# Reading the interface between a nanobody and a fungal FAD synthase

The target was FAD synthase from Pezizomycotina, possibly a single domain of it, and the binder was a nanobody of 121 residues. All structures and effects on binding described here were computed, and none was measured.

Target sequence: MIPTPPPRSLRDKCLELRDKVEAFLTEEPATETLRDVQSQVRKSIEAVDEALHRYRPEQISLSYNGGKDCLVLLVVILARMGRIYYSTPEPSTNGASAITPPEKLQCVYIVAAHPFPEVDEFVETSSAEYGLEVARYVLPMKKGLEIYLEERPSIKAVFVGTRRTDPHGENLTFFDPTDAGWPSFMRIHPVIDWHYVQIWAFIRHLGIEYCPLYDQGYTSLGGIKDTHPNPHLKKQGQNGEGFRPAYELTQDDEERLGRE

Starting nanobody: QVQLVESGGGLVQAGDSLRLSCAASGLTLSDYEAGWFRQAPGREREFVASIEWDGDPDYGTDSVKGRFAISRDNAKNTMYLQMNSLKPEDTAVYYCAADKGEEGMGGWEYWGQGTQVTVSS

The predicted pose of the binder on its target:
């Protein structure tokens, strides 16, 4: 009797990312940027751990659109699920509520009216890679969330990749209820304090695959009709045509120059 | 610079009508979900109505839906709230808000300064 090896699973990916992120946190950082990233990861872990304590797996979802910010957030979430759900040395006992780890991480993807095909494709391939169950809605954000929560009434909280430098992110905290006029849930912002260069330093240092539009000079992604490559990444003179990769931009206040 | 400017508030009698306007500059309002909120003294801000980018309206309560109507004039870049059969409990500062829904989830990106509506009995 030879056991068939299991297919890749959310559990296996969580354990892989647990090891990757924990190893990163023990490294001697090669740069001050990587030292700052280690600090940001530790803060993000505190927020993710608190969320996983407050909410059972069926009560929590991830807003996932394949963008750089929610990709970093996803990696940190999966790493912590690997530590919290799958690394317990002893079985759960009757002295604490048992957590049944999910087979897939539930996610919601609210699609812009005119999405890039490259973004949709990346969401699809990364969903298979990371073990995600993605519910896709081609609707305005509020309407899509209304339908999603009607279909999944157990959900009480959503992880969101918003950063403080985003247009309306300045005054957000790690945990914020939705404003009046929105469906009611807790927003969880584990990467709220990350800067643009830290997002890219994390992605590149850990070798995380990202949407190919970022190699074409896009630094912020919306719909096709209102998103362009960042003008500060345009190649100059005799160095050819086109745009340099997103990770060559360094200033937070330049991140959204390709939008609108 | 984005601005939302409310107008049309005032003091009226119960049973009267008022029409509030929200003029937008620095953005094209038809690309946004736009809405009205109100806040009475000592109370939390409450949702009154919104209009989605496809023109579909949404209302906070059945009482508001039967009396209030939200609309938008894209040529004037202006949103309106028609308030009929006003009651003293409609007394509040009324705010317009707009959100494109691309970056912020569960919040409203831009807010006006508010206009006072007072309904006397």
């Amino acid at each position: 009797m030879i056991p068939t090896p299991p297919p890749r699973s959310l559990r296996d990916k969580c354990l892989e990312l647990r090891d990757k992120v924990e190893a990163f946190l023990t490294e001697e950082p090669a740069t001050e940027t990587l030292r700052d990233v280690q600090s940001q990861v530790r803060k993000s872990i505190e927020a993710v751990d608190e969320a996983l304590h407050r909410y059972r797996p069926e009560q929590i979802s991830l807003s996932y659109n394949g963008g750089k910010d929610c990709l970093v957030l996803l990696v940190v979430i999966l790493a912590r699920m690997g530590r919290i759900y799958y690394s317990t040395p002893e079985p759960s006992t009757n002295g604490a509520s048992a957590i049944t780890p999910p087979e897939k991480l539930q996610c919601v993807y609210i699609v812009a009216a005119h999405p890039f095909p490259e973004v949709d494709e990346f969401v699809e391939t990364s969903s298979a890679e990371y073990g995600l169950e993605v519910a896709r809605y081609v609707l305005p954000m509020k309407k899509g969330l209304e339908i999603y929560l009607e279909e999944r009434p157990s959900i009480k909280a959503v992880f969101v990749g918003t950063r403080r430098t985003d247009p309306h992110g300045e005054n957000l905290t790690f945990f914020d209820p939705t404003d009046a006029g929105w469906p009611s849930f807790m927003r969880i912002h584990p990467v709220i304090d990350w800067h643009y260069v830290q997002i890219w330093a994390f992605i590149r240092h850990l070798g995380i695959e990202y949407c190919p539009l970022y190699d074409q000079g896009y630094t912020s992604l919306g719909g096709i009709k209102d998103t362009h490559p960042n003008p500060h990444l345009k190649k100059q003179g005799q160095n050819g045509e086109g745009f340099r990769p997103a990770y060559e931009l360094t200033q937070d206040d330049e991140e959204r120059l390709g939008r609108e | 610079q984005v601005q939302l400017v409310e107008s049309g508030g005032g003091l009226v009698q119960a049973g009267d009508s008022l029409r509030l306007s929200c003029a937008a500059s620095g953005l094209t309002l038809s690309d946004y979900e736009a809405g009205w909120f109100r806040q009475a003294p000592g109370r939390e801000r409450e949702f009154v109505a919104s209009i989605e980018w496809d023109g579909d309206p949404d209302y906070g309560t059945d009482s508001v839906k039967g009396r209030f109507a939200i609309s938008r004039d894209n040529a004037k870049n202006t949103m309106y709230l028609q308030m009929n059969s006003l009651k003293p409990e409609d007394t509040a500062v009324y705010y317009c808000a707009a959100d494109k829904g691309e970056e912020g989830m569960g919040g409203w990106e831009y807010w006006g300064q508010g206009t006072q509506v007072t309904v006397s009995s």

Numbering is sequential along each chain rather than by an antibody scheme.

The starting design sat mainly on its CDR3. Binder M105 lay among target S63, L145, V160 and F185, while the backbone of binder residues 105 to 107 hydrogen-bonded to target D179, W182 and R187. Binder K100 formed a salt bridge with target D226, and binder E103 with target R256 and R259. On another side, binder E33, S50 and D58 gathered around K142 on a target helix, and framework residues F37 and F47 covered target A180.

## 1. M105->L

Binder M105, in CDR3, filled the largely hydrophobic pocket of target S63, L145, V160 and F185. For M105->L, the predicted outcome was no change in affinity. Leucine gave up S63, reached target M141 and kept the other contacts, including the backbone hydrogen bond to target R187. The pocket seemed to accept either aliphatic shape, and the starting design remained the current lead.

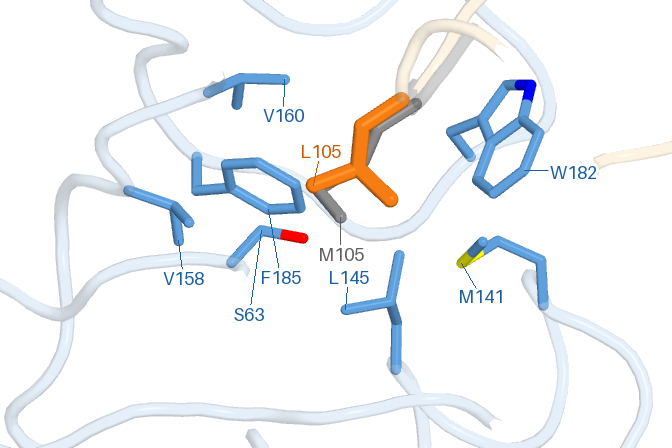
M105->L, with the old side chain in gray, the new one in orange and target residues, including M141, L145, V160 and F185, in blue. Each close-up shows one of several predicted models, with close polar atoms joined by dashes; the discussion ignores those that don't recur across predictions.

## 2. G101->S

Binder G101, in CDR3, only grazed target M141. With G101->S introduced, the predicted affinity held steady. Serine made the same marginal contact, and binder E109 picked up target P167. There was apparently room for a small side chain but little for it to do, so the replacement was dropped.

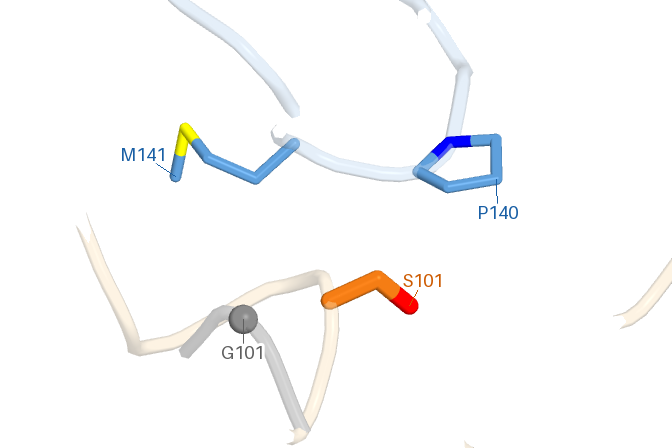
G101->S near target P140 and M141.

## 3. E52->D

Binder E52, in CDR2, brushed against target K143. The E52->D variant showed essentially unchanged predicted binding. The shorter acid formed a salt bridge with K143, and binder E109 again met target P167. A surface ion pair can gain little over hydration of the separate charges, which may have applied here. The current lead stayed as it was.

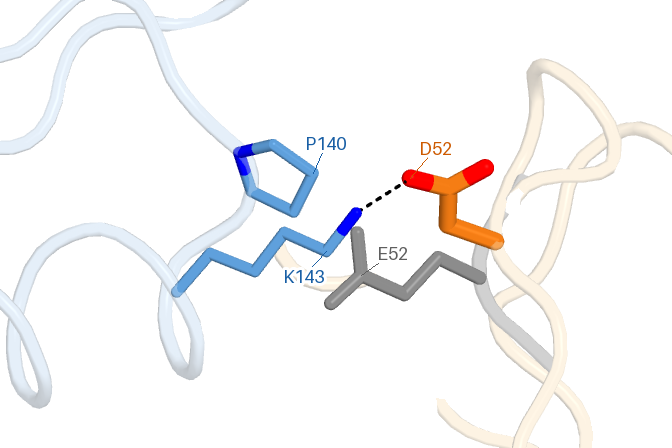
E52->D beside target P140 and K143.

## 4. E102->H and W108->H

Both replacements lay in CDR3. Binder E102 sat near the like charge of target D226, while binder W108 rested on target W182 and hydrogen-bonded to the backbone of target A180. The predicted outcome for the pair was a large loss of affinity, and it was rejected. The complex could not be modelled reliably enough to read new contacts. Losing the broad indole surface or losing the acid could each have mattered, and this candidate did not separate them.

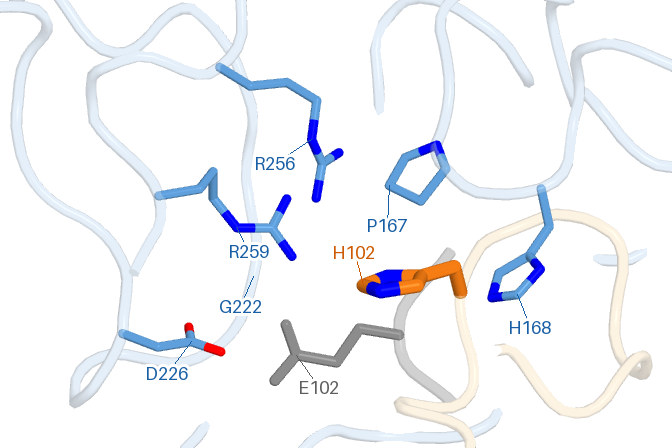
E102->H with target H168, D226, R256 and R259 among the residues drawn.

## 5. S50->R

Binder S50, in CDR2, hydrogen-bonded to target K142. With S50->R in place, the predicted affinity stayed about level. Arginine lay along K142, formed a salt bridge with target E146 and hydrogen-bonded to the backbone of target G181. Perhaps these gains were offset by the lost serine bond and by bringing a positive charge next to a lysine. Serine was retained.

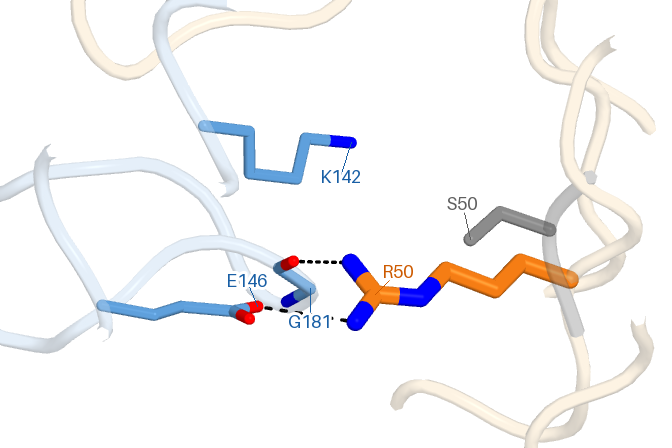
S50->R among target K142, E146 and G181.

## 6. G104->S

Binder G104, in CDR3, had no consistent contact with the target. The G104->S variant was predicted to bind about as well as the current lead. Serine lightly touched target M141, H168 and W182. Nearby, binder W108 gained a backbone hydrogen bond to target D179, while binder G106 lost one to target R187. This looked like an even trade, and the replacement was not kept.

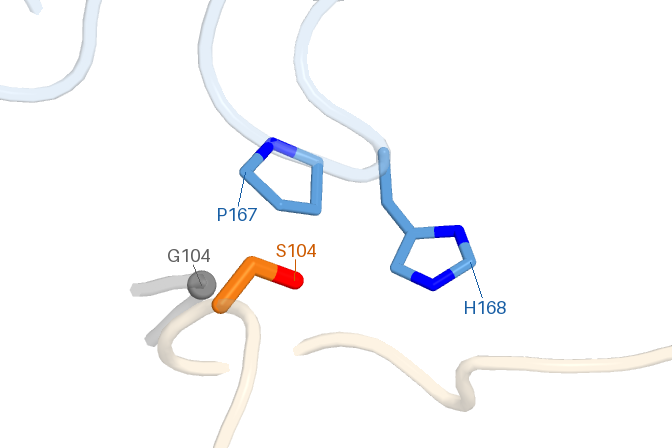
G104->S next to target P167 and H168.

## 7. E52->Q

This candidate swapped the acid of binder E52, at the fringe of target K143, for an amide. The predicted outcome was no real change in affinity. Glutamine made no lasting target contact, which suggested that the glutamate had been contributing little. The starting design remained the current lead.

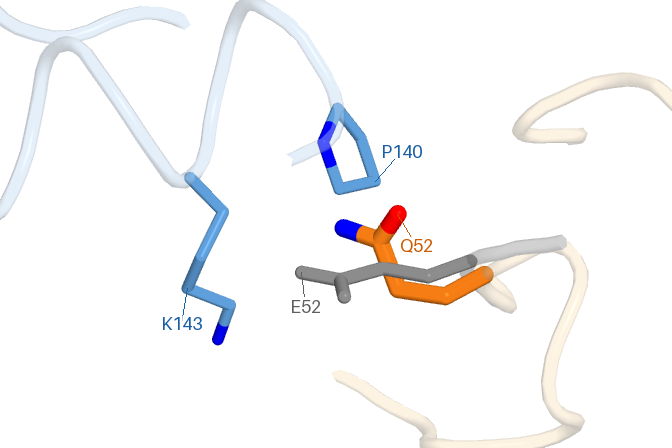
E52->Q near target P140 and K143.

## 8. E109->A

Binder E109, late in CDR3, lay against target H168. With E109->A introduced, the predicted affinity rose. Alanine settled on target P167, and two backbone hydrogen bonds appeared, from binder E103 to target T162 and from binder W108 to target D179. Binder E33 lost its salt bridge with target K142. Trimming a long, charged side chain probably let CDR3 seat better against the target's loops. This candidate became the current lead.

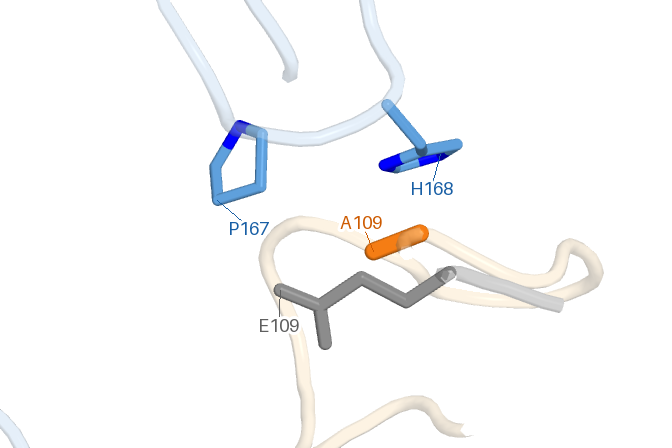
E109->A against target P167 and H168.

## 9. W53->S and M105->L

In the current lead, binder W53 of CDR2 covered target A113, L139 and P140, and binder M105 touched target S63, M141, L145, V158, V160 and F185. The double variant showed improved predicted binding, and both replacements were carried forward.

Serine barely reached P140, but neighbouring binder D54 now packed against that proline. Leucine kept M141, L145, V160 and F185. Removing the bulky ring may have let CDR2 approach differently. M105->L had been neutral alone, but on a different background, and W53->S was never tried alone, so neither could be given the credit.

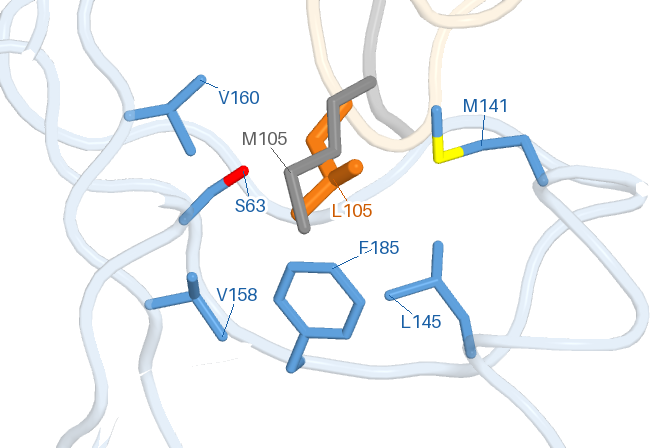
M105->L amid target M141, L145, V160 and F185.

## 10. G101->N and G107->Y

Two CDR3 glycines were replaced together. Binder G101 skimmed target M141, and binder G107 made a backbone hydrogen bond to target W182. The predicted outcome was a steep loss of affinity, and the pair was discarded.

Asparagine packed against M141, tyrosine kept the W182 bond and added one to the backbone of target P167, and binder E102 gained a salt bridge with target R256. These contacts did not explain the loss. Glycine permits backbone angles that strain other residues, so either replacement might have burdened the loop.

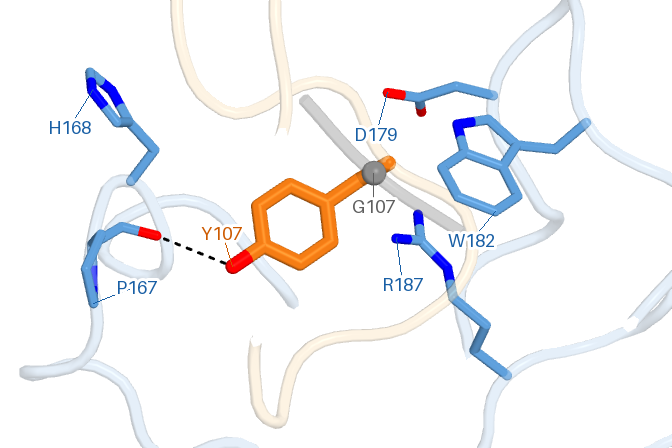
G107->Y with target P167, H168, D179, W182 and R187.

## 11. G104->L

Binder G104 now lay in glancing contact with target T162 and H168. With G104->L introduced, the predicted affinity fell. Leucine pressed on H168 and the nanobody shifted. CDR3 gained contacts with target H168 and R187, but CDR2 lost the hydrogen bond from S50 to target K142, along with its packing on target K143 and P140. Since serine had been tolerated here, the likely problem was bulk levering the binder out of position. Glycine stayed.

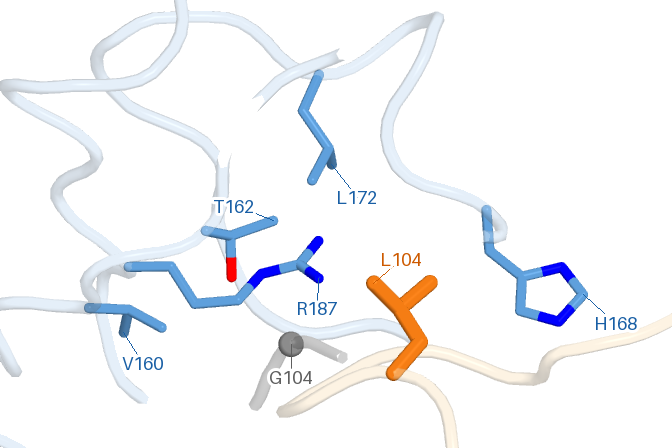
G104->L among target V160, T162, H168, L172 and R187.

## 12. E102->Q

Binder E102 formed a salt bridge with target R259 while sitting close to acidic target D226. The E102->Q variant showed reduced predicted binding and was set aside. Glutamine escaped the like-charge pairing but offered R259 only a hydrogen bond. Attraction to the arginine apparently outweighed repulsion from the aspartate.

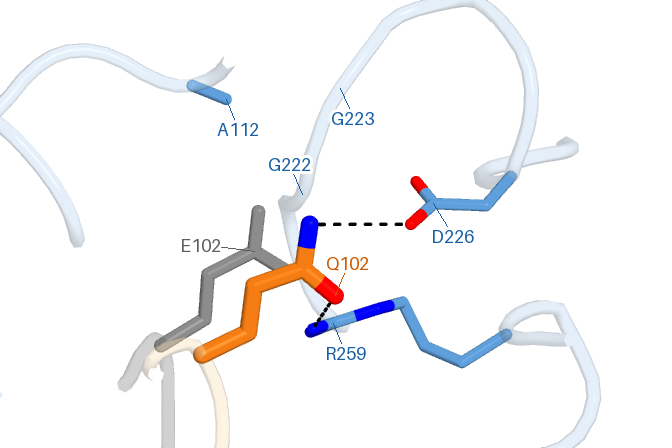
E102->Q near target D226 and R259.

## 13. D99->E

Binder D99, at the start of CDR3, packed against target W182. For D99->E, the predicted outcome was a large loss of affinity. Glutamate touched the same tryptophan and carried the same charge, so the contacts offered no explanation. The extra methylene may have fitted poorly at the base of the loop. The current lead was kept.

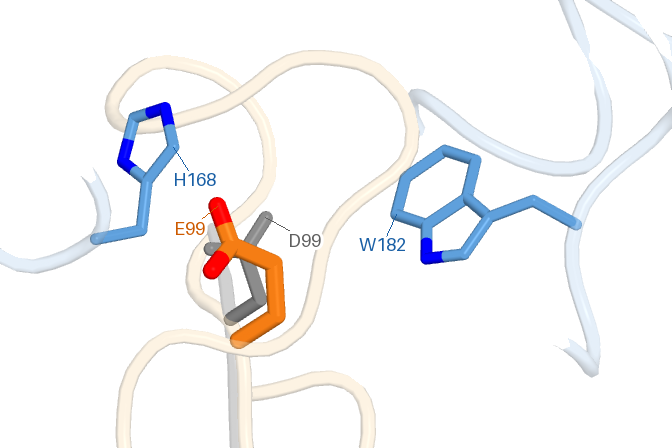
D99->E beside target H168 and W182.

## 14. D58->Y

Binder D58, in CDR2, packed on target K142 and formed a salt bridge with it, with acidic target E146 nearby. With D58->Y introduced, the predicted affinity dropped sharply. Tyrosine still lay against K142 but could not pair with its charge, and binder D54 came away from target P140. The lost ion pair, the added bulk or both probably unsettled CDR2. Aspartate was retained.

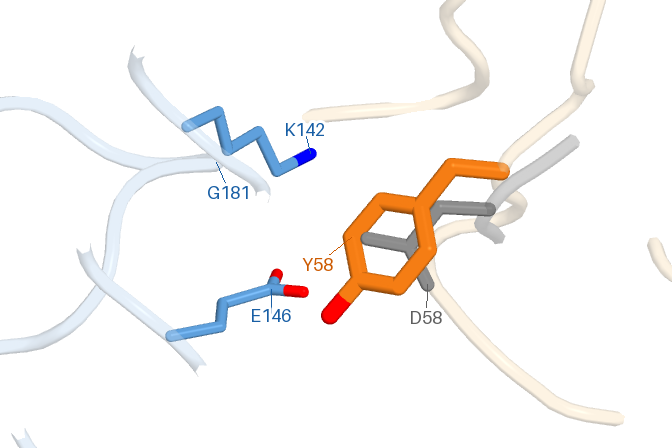
D58->Y with target K142, E146 and G181.

## 15. E52->D

This replacement was now made on a background carrying S53, L105 and A109, where binder E52 packed against target K143 and sat near the like charge of target E146. The E52->D variant showed improved predicted binding and became the current lead.

Aspartate formed a salt bridge with K143, packed on target P140 and no longer crowded E146, while binder W108 gained contact with target G181. The same salt bridge had brought no benefit in candidate 3. The gain therefore more likely came from the added packing and relieved repulsion, perhaps made possible by the smaller neighbour at position 53.

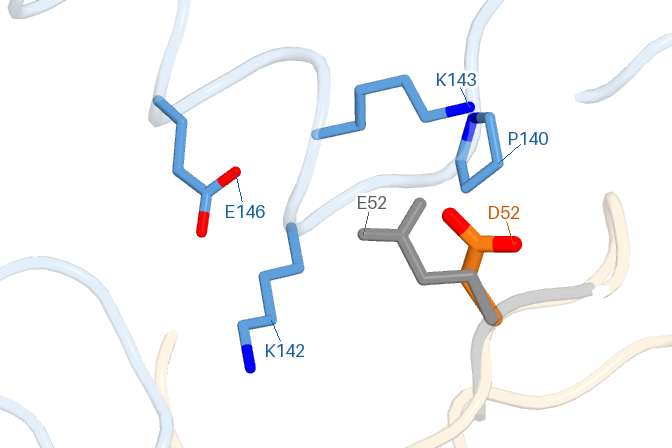
E52->D among target P140, K142, K143 and E146.

## 16. D99->T

Binder D99 still rested on target W182. For D99->T, the predicted outcome was little change in affinity, so the current lead stood. Threonine touched W182 only lightly. Binder E102 moved away from target D226 and R259 and hydrogen-bonded to target N65, and binder D58 lost its packing on target K142. Set beside the glutamate result, this suggested that a short side chain mattered more than charge at position 99.

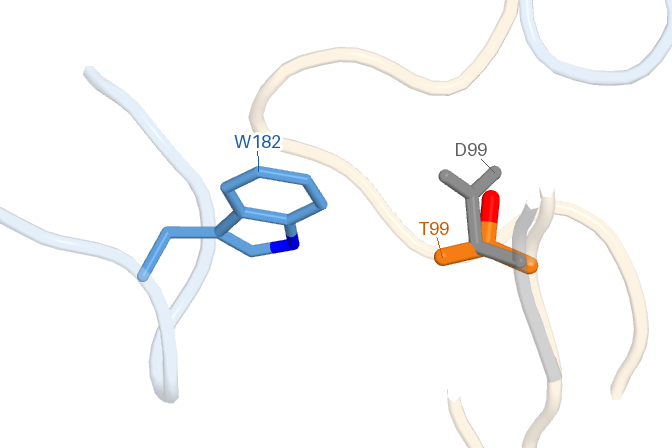
D99->T next to target W182.

## The final design

The best design was candidate 15, which carried E52->D, W53->S, M105->L and E109->A. It was predicted to bind far better than the starting nanobody, with a confidently modelled interface.

Final nanobody: QVQLVESGGGLVQAGDSLRLSCAASGLTLSDYEAGWFRQAPGREREFVASIDSDGDPDYGTDSVKGRFAISRDNAKNTMYLQMNSLKPEDTAVYYCAADKGEEGLGGWAYWGQGTQVTVSS

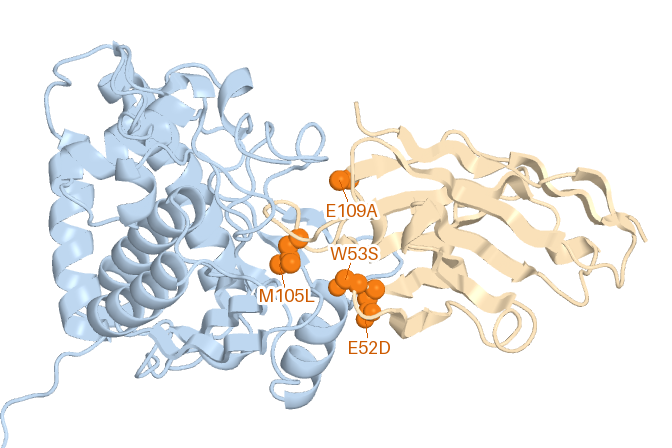
The whole final complex, with the target in pale blue, the binder in pale orange and the side chains that differ from the start as orange spheres.

## What this target wants from a binder

The predictions favor a CDR3 that places leucine or methionine at position 105, in the pocket of target M141, L145, V160 and F185. Around that anchor, the binder's backbone bonded to target T162, D179, W182 and R187, binder W108 rested on target W182, and binder F37 and F47 covered target A180. Compact residues suited the rest of this surface: aspartate or threonine at 99, glycine or serine at 101 and 104, and alanine at 109. At the edge, glutamate was preferred to glutamine at binder position 102, near target R259, and binder K100 paired with target D226.

Against the target helix, the predictions favor short acids in CDR2. Binder D58 paired with target K142, and binder D52, D54 and D56 with target K143, alongside a small serine at 53.

They disfavor a longer acid at 99, a bulky residue at 104 and tyrosine at 58. The paired replacements at 102 and 108 and at 101 and 107 are also best avoided, though their individual effects remain unresolved. Extra contacts alone did not reliably raise predicted affinity, and a replacement that was neutral on one background could help on another.